Interviewer: The target is the AraC family ligand binding domain-containing protein from Candidatus Bathyarchaeota archaeon.
Target sequence: MSAKDTEKIGCWEAHLGSHLKVIASGERMTLIQSVIRSGSKIPPQSHPHEQITFCLQGEAIFRIGRETFQIKKGYSLIIPPNIMHSGMAIGNQEYLSVEAFSTPRQDLLRGEFKPTGSR
Starting binder, a nanobody numbered straight through from its first residue: QVKLEESGGGLVQAGGSLRLSCAASGSISSISLMGWFRQAPGKEREFVADIIRLVGLPYYADSVKGRFTIYRDNYKNTVYLQMNSLKPEDTAVYYCNARDGDTSEDYWGQGTQVTVSS

Predicted complex (target, then binder):
């Protein structure tokens, strides 16, 4: 496999003000990048994949089950499998994170949410 | 120490509406979630809805999604539950809940009765 410039990978709007792109997916893991406009929501969701989120820019508040966490640049967060989670980007910068999933996010690879085009 | 004062319960016919309110006072700076649970006779207390206090982001149980709306005041110390399209199955004592984000402790109101007649 080769390295890829993530700036050349297209993204799509998953929810209003929230864009993602699959930046790598291997045999056992998928890595995505998320960009969320300040004030935009991370809708309630759960998935069977364990998720690790690492914040590169901005801030967000996450709810995982009945626990809440404020995260900012340099913070990591573990979301266990099948636990409801949601959140919101806060502060005055766009929230930027990378998110790793084990096992691969086949739903994202199959395009189960459709790109709206690069914007 | 956190105190929760609830109001707004009562008797209503099926299809009707009620609005519950819950005001939190005391040392609320670390309270991260506020919302409601309910308990019908002979059943366990179940989650209804809550809101992330700081940002106003709601979450709902499937059984009430689309019918109930939770929101909070500008000062973030009072939450409201607007209950529309009420069904007899919604009959229960509704308890305000506040959850401390630092300690994971739960605080509970005294409960308010909601009765939906057919």
């Amino acid at each position: 496999m080769s390295a890829k410039d993530t700036e050349k990978i297209g993204c799509w709007e998953a929810h209003l003000g929230s864009h993602l792109k699959v930046i790598a997916s291997g045999e056992r893991m998928t890595l995505i990048q998320s960009v969320i406009r300040s004030g935009s929501k991370i809708p309630p969701q759960s998935h069977p994949h364990e998720q690790i989120t690492f914040c590169l820019q901005g801030e967000a508040i996450f709810r995982i089950g009945r626990e809440t966490f404020q995260i900012k640049k340099g913070y990591s967060l573990i979301i266990p499998p099948n636990i409801m989670h949601s959140g919101m980007a806060i502060g005055n910068q766009e929230y930027l994170s990378v998110e790793a999933f084990s096992t691969p996010r086949q739903d994202l690879l199959r395009g189960e949410f459709k790109p709206t085009g690069s914007r | 120490q956190v105190k929760l004062e609830e109001s707004g319960g009562g008797l209503v016919q099926a299809g009707g509406s009620l609005r519950l309110s819950c005001a939190a006072s005391g040392s609320i700076s670390s309270i991260s979630l506020m919302g409601w649970f309910r308990q019908a006779p002979g059943k366990e207390r179940e989650f209804v809805a809550d809101i992330i206090r700081l940002v106003g982001l709601p979450y709902y149980a499937d059984s009430v999604k689309g019918r109930f709306t939770i929101y909070r005041d500008n000062y973030k110390n009072t939450v409201y539950l607007q209950m529309n399209s009420l069904k007899p199955e919604d009959t229960a004592v509704y308890y305000c809940n506040a959850r401390d984000g630092d300690t994971s402790e739960d605080y509970w109101g005294q409960g308010t009765q909601v009765t939906v007649s057919s």
Every structure and every effect on binding discussed here is computed, not measured, so each one is a prediction.

The first substitution is tyrosine in place of Leu57, in the binder's CDR2. The leucine packs against Lys41, Gly87 and Met88 of the target. Does the change tend to improve or spoil binding?

Designer: It is predicted to improve it, so this design becomes the reference. Tyr57 packs against the target's Lys41, Ser86 and Gly87, and its side chain hydrogen-bonds to the backbone of Ile42. A likely reason is that tyrosine offers both a broad ring and a polar group, where leucine offers only grease.

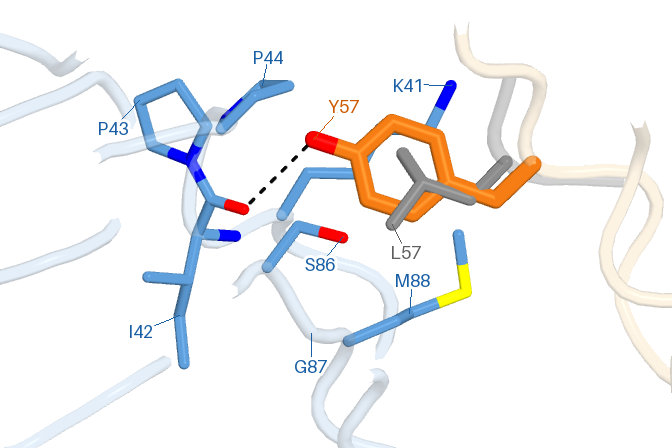
Tyrosine (orange) in place of the binder's Leu57 (gray), near target residues Lys41, Ile42, Ser86, Gly87 and Met88 (blue). Only one of the repeated predictions is pictured each time, with dashes for its possible hydrogen bonds; the text follows the consensus of the predictions, so the two can differ.

Interviewer: Next is threonine in place of Arg99, in CDR3. The arginine forms a salt bridge with the target's Glu67, packs on Arg66 and hydrogen-bonds to that residue's backbone, although its like charge sits close to Arg66. Which way does predicted affinity shift?

Designer: Downward, and by a large margin; the reference stays. Thr99 keeps a hydrogen bond to the target's Arg66 but has no contact with Glu67, and the binder's Leu33 no longer packs on Arg63. Threonine is probably too short, and it has no charge to offer Glu67.

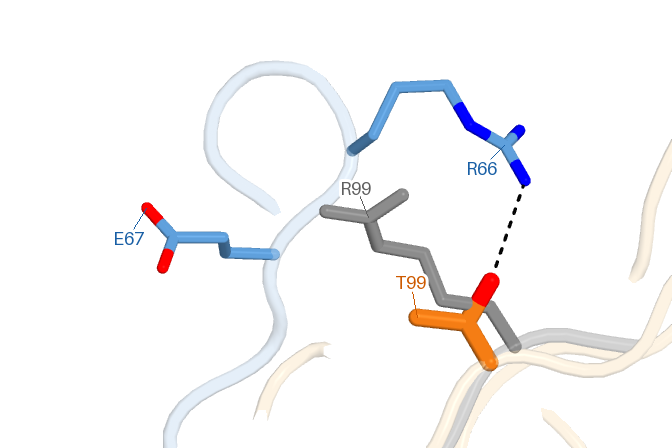
Threonine in place of the binder's Arg99, with the target's Arg66 and Glu67.

Interviewer: Now asparagine in place of Tyr59, in CDR2. The tyrosine packs against the target's Pro44, Arg63 and Met84. What is the consequence for engagement?

Designer: Much weaker engagement, according to the prediction, so the reference is unchanged. Asn59 still packs on Arg63 but loses Pro44 and Met84. The small, polar side chain probably can't cover the surface that the aromatic ring does.

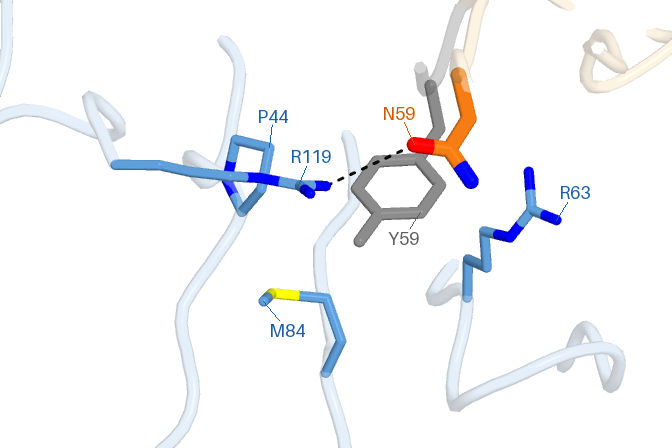
Asparagine in place of the binder's Tyr59, with target residues Pro44, Arg63 and Met84.

Interviewer: Glycine in place of Ser29, in CDR1, is next. That serine has no steady contact with the target. Does the substitution improve or spoil binding?

Designer: Neither, as far as the model can tell, and the serine is kept. Gly29 doesn't touch the target either. The binder's Leu54 does gain packing against the target's Ile61, but that brings no predicted benefit here.

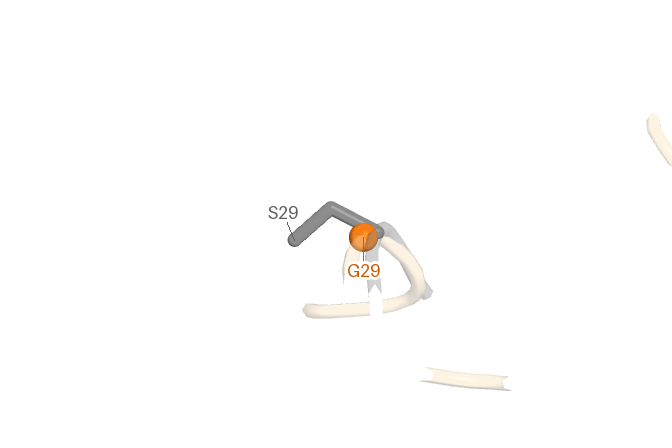
Glycine in place of the binder's Ser29, with no target residue close enough to be drawn.

Interviewer: Back to position 99, with glutamine in place of Arg99. The arginine's contacts are as before: the Glu67 salt bridge, plus packing and a backbone hydrogen bond at Arg66. Which direction does affinity take?

Designer: Sharply downward in the predictions, so Arg99 stays in the reference. Gln99 makes only marginal contact with the target's Arg66 and none with Glu67, and Leu33 again loses Arg63. Glutamine is longer than threonine yet does no better, so length alone doesn't rescue this position; the missing positive charge may matter.

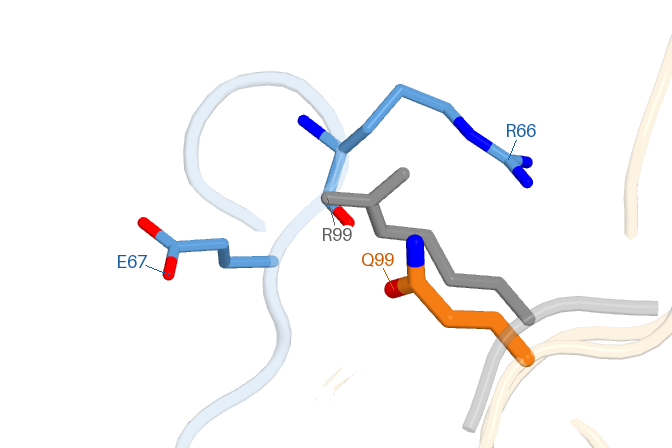
Glutamine in place of the binder's Arg99, with the target's Arg66 and Glu67.

Interviewer: What about glutamine in place of Asp106, also in CDR3? The aspartate forms a salt bridge with the target's Arg66. What happens to engagement?

Designer: It is expected to be far weaker, and the reference holds. The model doesn't settle on a reliable binding arrangement, so there are no new contacts to describe. Glutamine is polar but neutral, so it can't replace the charge pairing with Arg66, which is the likeliest problem.

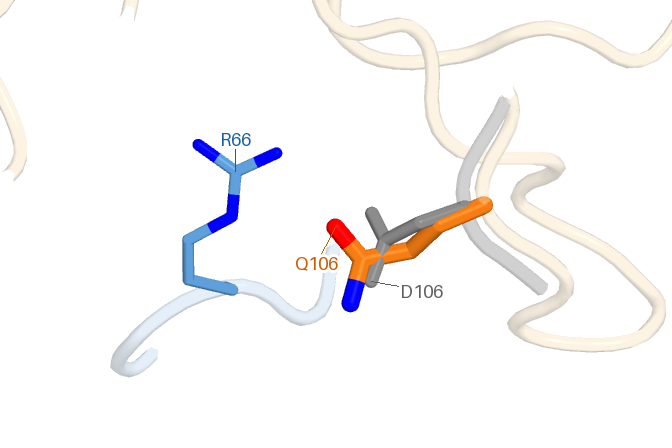
Glutamine in place of the binder's Asp106, laid onto the earlier design's pose beside the target's Arg66.

Interviewer: Another aspartate: phenylalanine in place of Asp50, in CDR2. Asp50 forms salt bridges with the target's Arg63 and Arg66. Would you expect improvement or harm?

Designer: Serious harm, on the predictions, and the reference keeps Asp50. Once more, no dependable placement on the target emerges. Phenylalanine is bulky and uncharged, so it probably leaves two arginines without their negative partner.

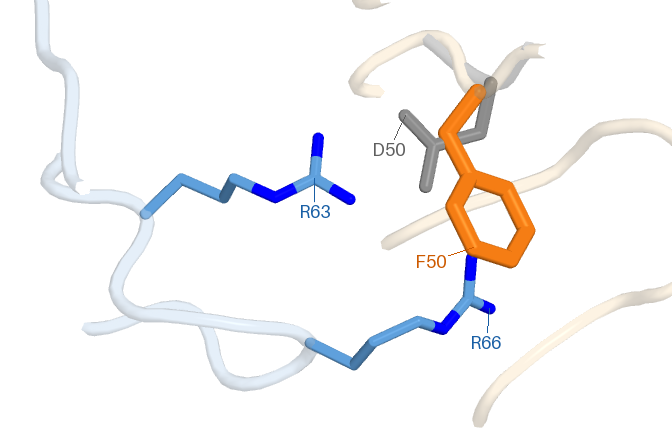
Phenylalanine in place of the binder's Asp50, laid onto the earlier design's pose beside the target's Arg63 and Arg66.

Interviewer: Now valine in place of Arg53, in CDR2. The arginine has no steady contact with the target. In which direction does affinity move?

Designer: Upward, the model predicts, so valine is carried forward and the reference now holds both Tyr57 and Val53. Val53 doesn't touch the target itself. Leu54 beside it gains packing on the target's Ile61, but the glycine at position 29 brought the same gain with no benefit, so that contact doesn't explain the result. The contacts leave the cause open.

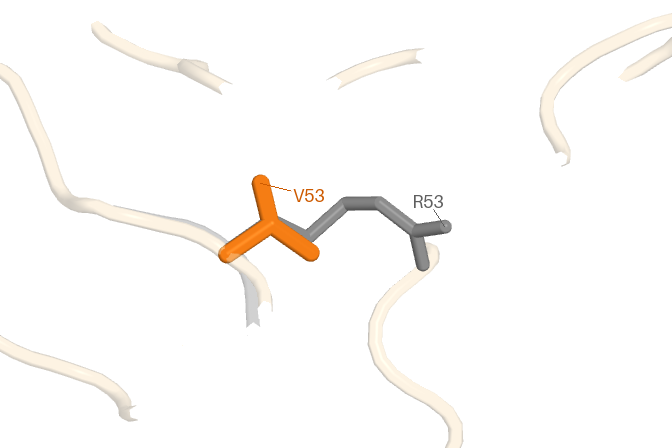
Valine in place of the binder's Arg53, with no target residue close enough to be drawn.

Interviewer: Let's return to position 57, with valine in place of Tyr57. In the current reference the tyrosine packs on the target's Lys41, Ser86, Gly87 and Met88 and hydrogen-bonds to the backbone of Ile42. How does engagement change?

Designer: It is predicted to weaken, plainly though not drastically, and Tyr57 stays. Val57 packs only on Lys41 and Met88. Valine is smaller and has no polar group, so it likely loses both reach and the hydrogen bond.

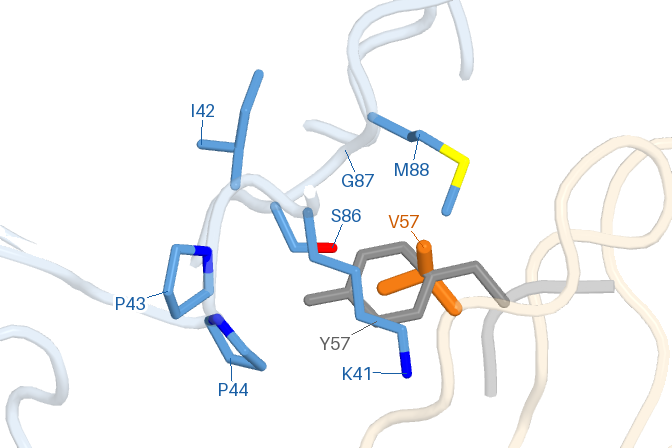
Valine in place of the binder's Tyr57, with target residues Lys41, Ile42, Ser86, Gly87 and Met88.

Interviewer: Next, lysine in place of Leu33, in CDR1. The leucine packs on the target's Arg66 and Thr68. Does lysine help or hurt?

Designer: It hurts badly in the predictions, and the reference is unchanged. The model finds no trustworthy binding arrangement. Lysine is longer than leucine and carries a positive charge into a region with target arginines; either could be the trouble.

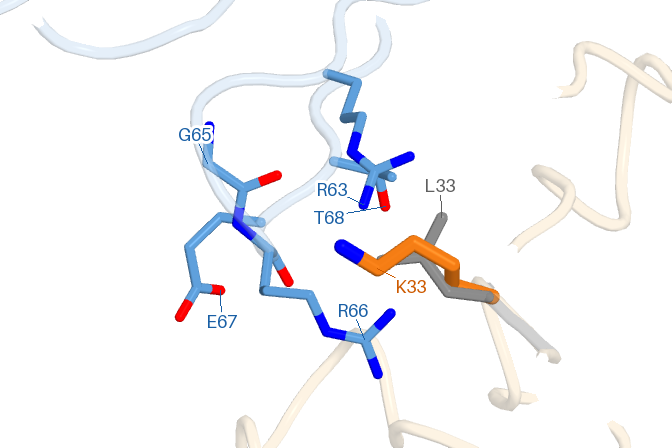
Lysine in place of the binder's Leu33, laid onto the earlier design's pose near target residues Arg63, Arg66 and Thr68.

Interviewer: Then leucine in place of Ser104, in CDR3, where the serine hydrogen-bonds to the target's Glu67. Which way does affinity go?

Designer: Neither way; predicted affinity is about the same, and the serine is retained. Leu104 packs on Glu67 instead of hydrogen-bonding to it, and Arg99 loses its salt bridge with Glu67. So losing that salt bridge needn't be costly by itself, and the damage at position 99 probably involves more than Glu67.

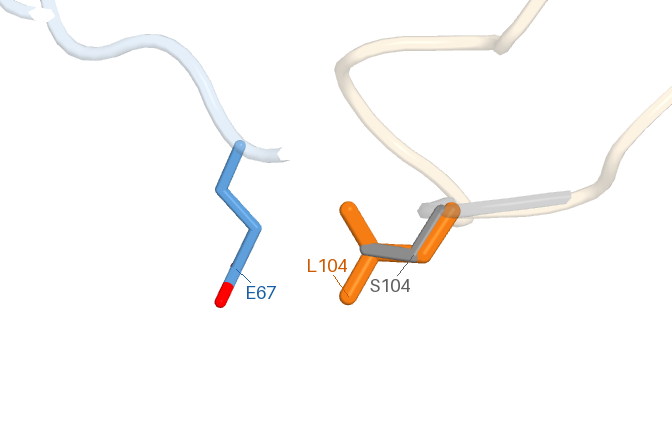
Leucine in place of the binder's Ser104, with the target's Glu67.

Interviewer: Phenylalanine in place of Ser32, in CDR1, comes next. The serine packs on the target's Thr68 and hydrogen-bonds to it. What does the substitution do to engagement?

Designer: It probably weakens it greatly, so Ser32 remains in the reference. No convincing pose comes out of the modelling. Phenylalanine is much larger and can't hydrogen-bond through its side chain, which suggests a poor match to the spot serine fills beside Thr68.

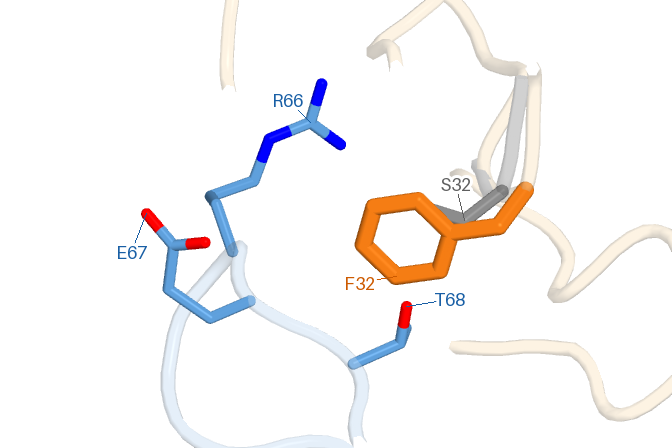
Phenylalanine in place of the binder's Ser32, laid onto the earlier design's pose near target residues Arg66, Glu67 and Thr68.

Interviewer: Asparagine in place of Tyr59 comes up again, this time with Val53 present. The tyrosine still packs on the target's Pro44, Arg63 and Met84. Better or worse?

Designer: Worse, by prediction, though the drop is less severe than in the earlier background. The reference keeps Tyr59. Asn59 again holds only Arg63, which fits the same inference: it is too small and polar to replace the ring against Pro44 and Met84.

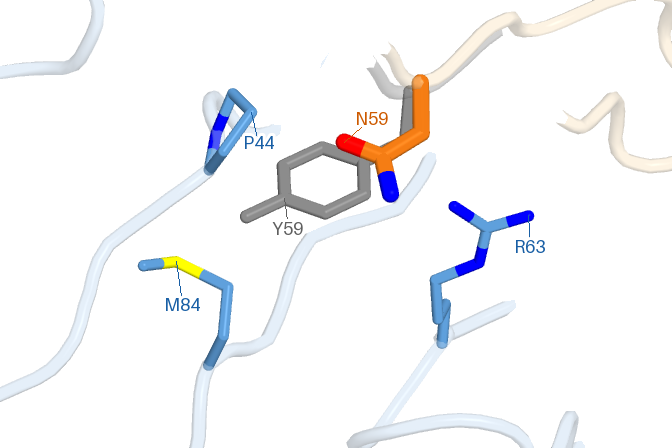
Asparagine in place of the binder's Tyr59 in the design carrying Val53, with target residues Pro44, Arg63 and Met84.

Interviewer: Asparagine in place of Gly101, in CDR3, now. The glycine is only marginally in contact with the target's Thr68. Where does affinity head?

Designer: Nowhere much; the prediction is roughly level, and the glycine stays. The Asn101 side chain hydrogen-bonds to the backbone of Thr68, but Arg99 and Ser104 both lose their polar contacts with the target's Glu67. The gain and the losses may simply offset each other.

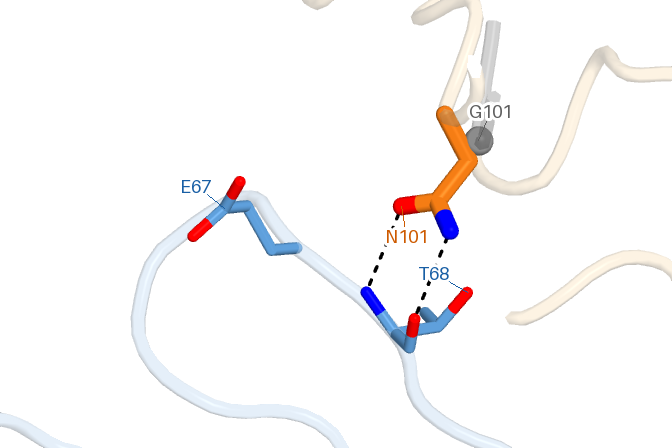
Asparagine in place of the binder's Gly101, with the target's Glu67 and Thr68.

Interviewer: A different replacement at position 59: lysine in place of Tyr59, whose ring packs on the target's Pro44, Arg63 and Met84. What is the consequence for engagement?

Designer: Much weaker engagement is expected, and the reference stands. The model reaches no reliable pose. Lysine lacks the aromatic ring and also brings a positive charge towards Arg63, so it seems poorly suited here.

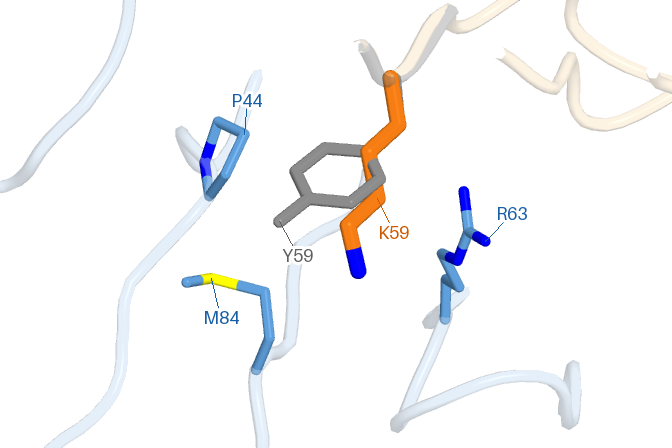
Lysine in place of the binder's Tyr59, laid onto the earlier design's pose near target residues Pro44, Arg63 and Met84.

Interviewer: And tyrosine in place of Leu33, which packs on the target's Arg66 and Thr68? Improvement or harm?

Designer: Marked harm, in the model's view, so Leu33 stays. Again the binding arrangement can't be pinned down. Tyrosine is uncharged, so charge can't be the whole story at this position. Both failed replacements are longer than leucine, which hints at limited room.

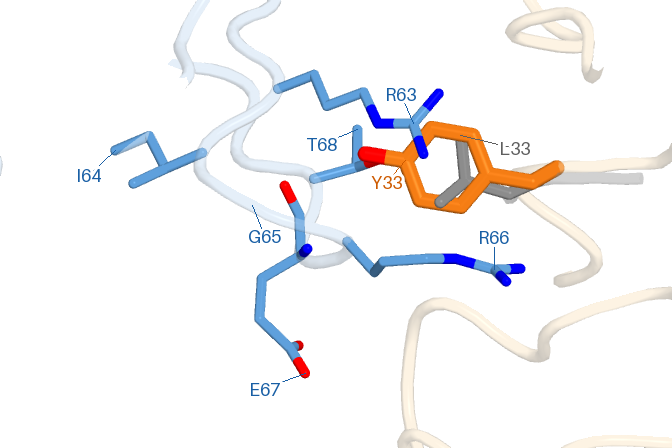
Tyrosine in place of the binder's Leu33, near target residues Arg63, Arg66, Glu67 and Thr68.

Interviewer: Isoleucine in place of Tyr57 next. The tyrosine packs on the target's Lys41, Ser86, Gly87 and Met88, with its hydrogen bond to the backbone of Ile42. Which direction?

Designer: Downward, with a large predicted loss, and Tyr57 is kept. Ile57 packs only on Lys41 and Met88, as valine does, and likewise has no polar group for the hydrogen bond. Why it fares worse than valine isn't clear from the contacts.

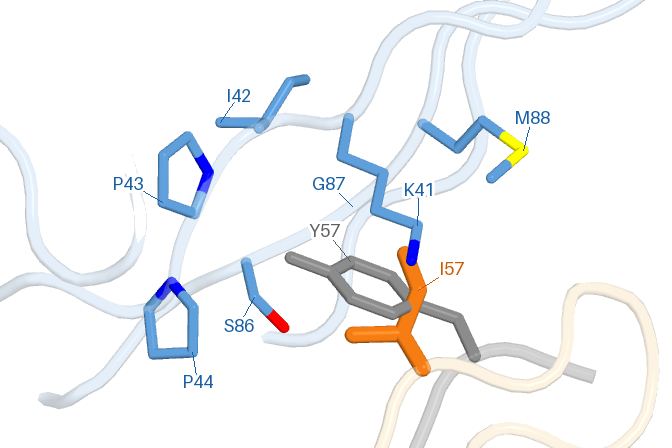
Isoleucine in place of the binder's Tyr57, with target residues Lys41, Ile42, Ser86, Gly87 and Met88.

Interviewer: Now methionine in place of Ile52, in CDR2. The isoleucine packs on the target's Ile61. How does engagement respond?

Designer: Probably no real change, so the isoleucine is kept. Met52 still packs on Ile61 and also reaches Thr68. Both side chains are greasy, which may be why the swap is tolerated.

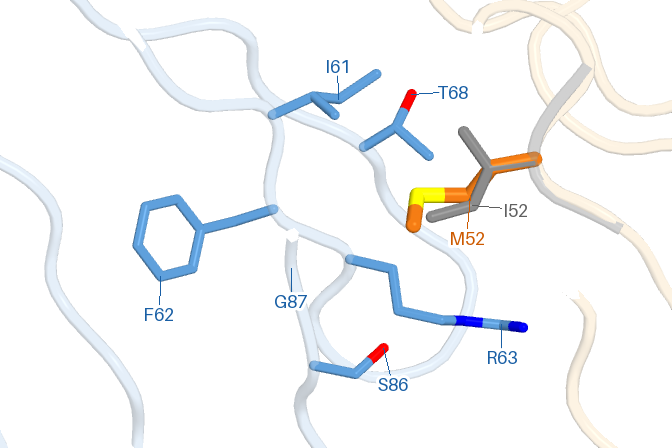
Methionine in place of the binder's Ile52, near target residues Ile61 and Thr68.

Interviewer: Which design finishes as the best?

Designer: The reference carrying tyrosine in place of Leu57 and valine in place of Arg53. It is predicted to be far better than the starting binder, with moderate confidence in the modelled interface.
Final binder: QVKLEESGGGLVQAGGSLRLSCAASGSISSISLMGWFRQAPGKEREFVADIIVLVGYPYYADSVKGRFTIYRDNYKNTVYLQMNSLKPEDTAVYYCNARDGDTSEDYWGQGTQVTVSS

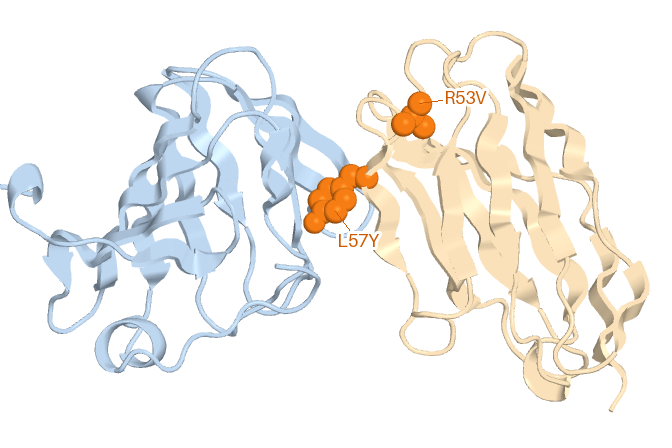
The whole final complex, with the target in pale blue, the binder in pale orange and the side chains that differ from the start as orange spheres.

Interviewer: What does this target want from a binder?

Designer: The predictions favor negative charge facing the target's Arg63 and Arg66: Asp50 and Asp106 fill that role, and the uncharged replacements tried there fare very badly. They also favor arginine at position 99, though not for its Glu67 salt bridge alone, since two designs lose that contact and hold level.

Position 57 favors tyrosine, which combines packing with a hydrogen bond to the backbone of Ile42; leucine, valine and isoleucine all rank lower. Position 59 also favors tyrosine, against Pro44, Arg63 and Met84, over asparagine or lysine.

In CDR1, the predictions favor a compact, greasy leucine at 33 and a small, polar serine at 32, and they warn against larger side chains at either. Position 52 accepts isoleucine or methionine against Ile61, and position 104 accepts serine or leucine beside Glu67.

Valine at 53 is favored over arginine, for reasons the contacts don't show. The things to avoid are removing the aspartates, shrinking the tyrosines, and counting a new contact as a gain before checking what is lost elsewhere.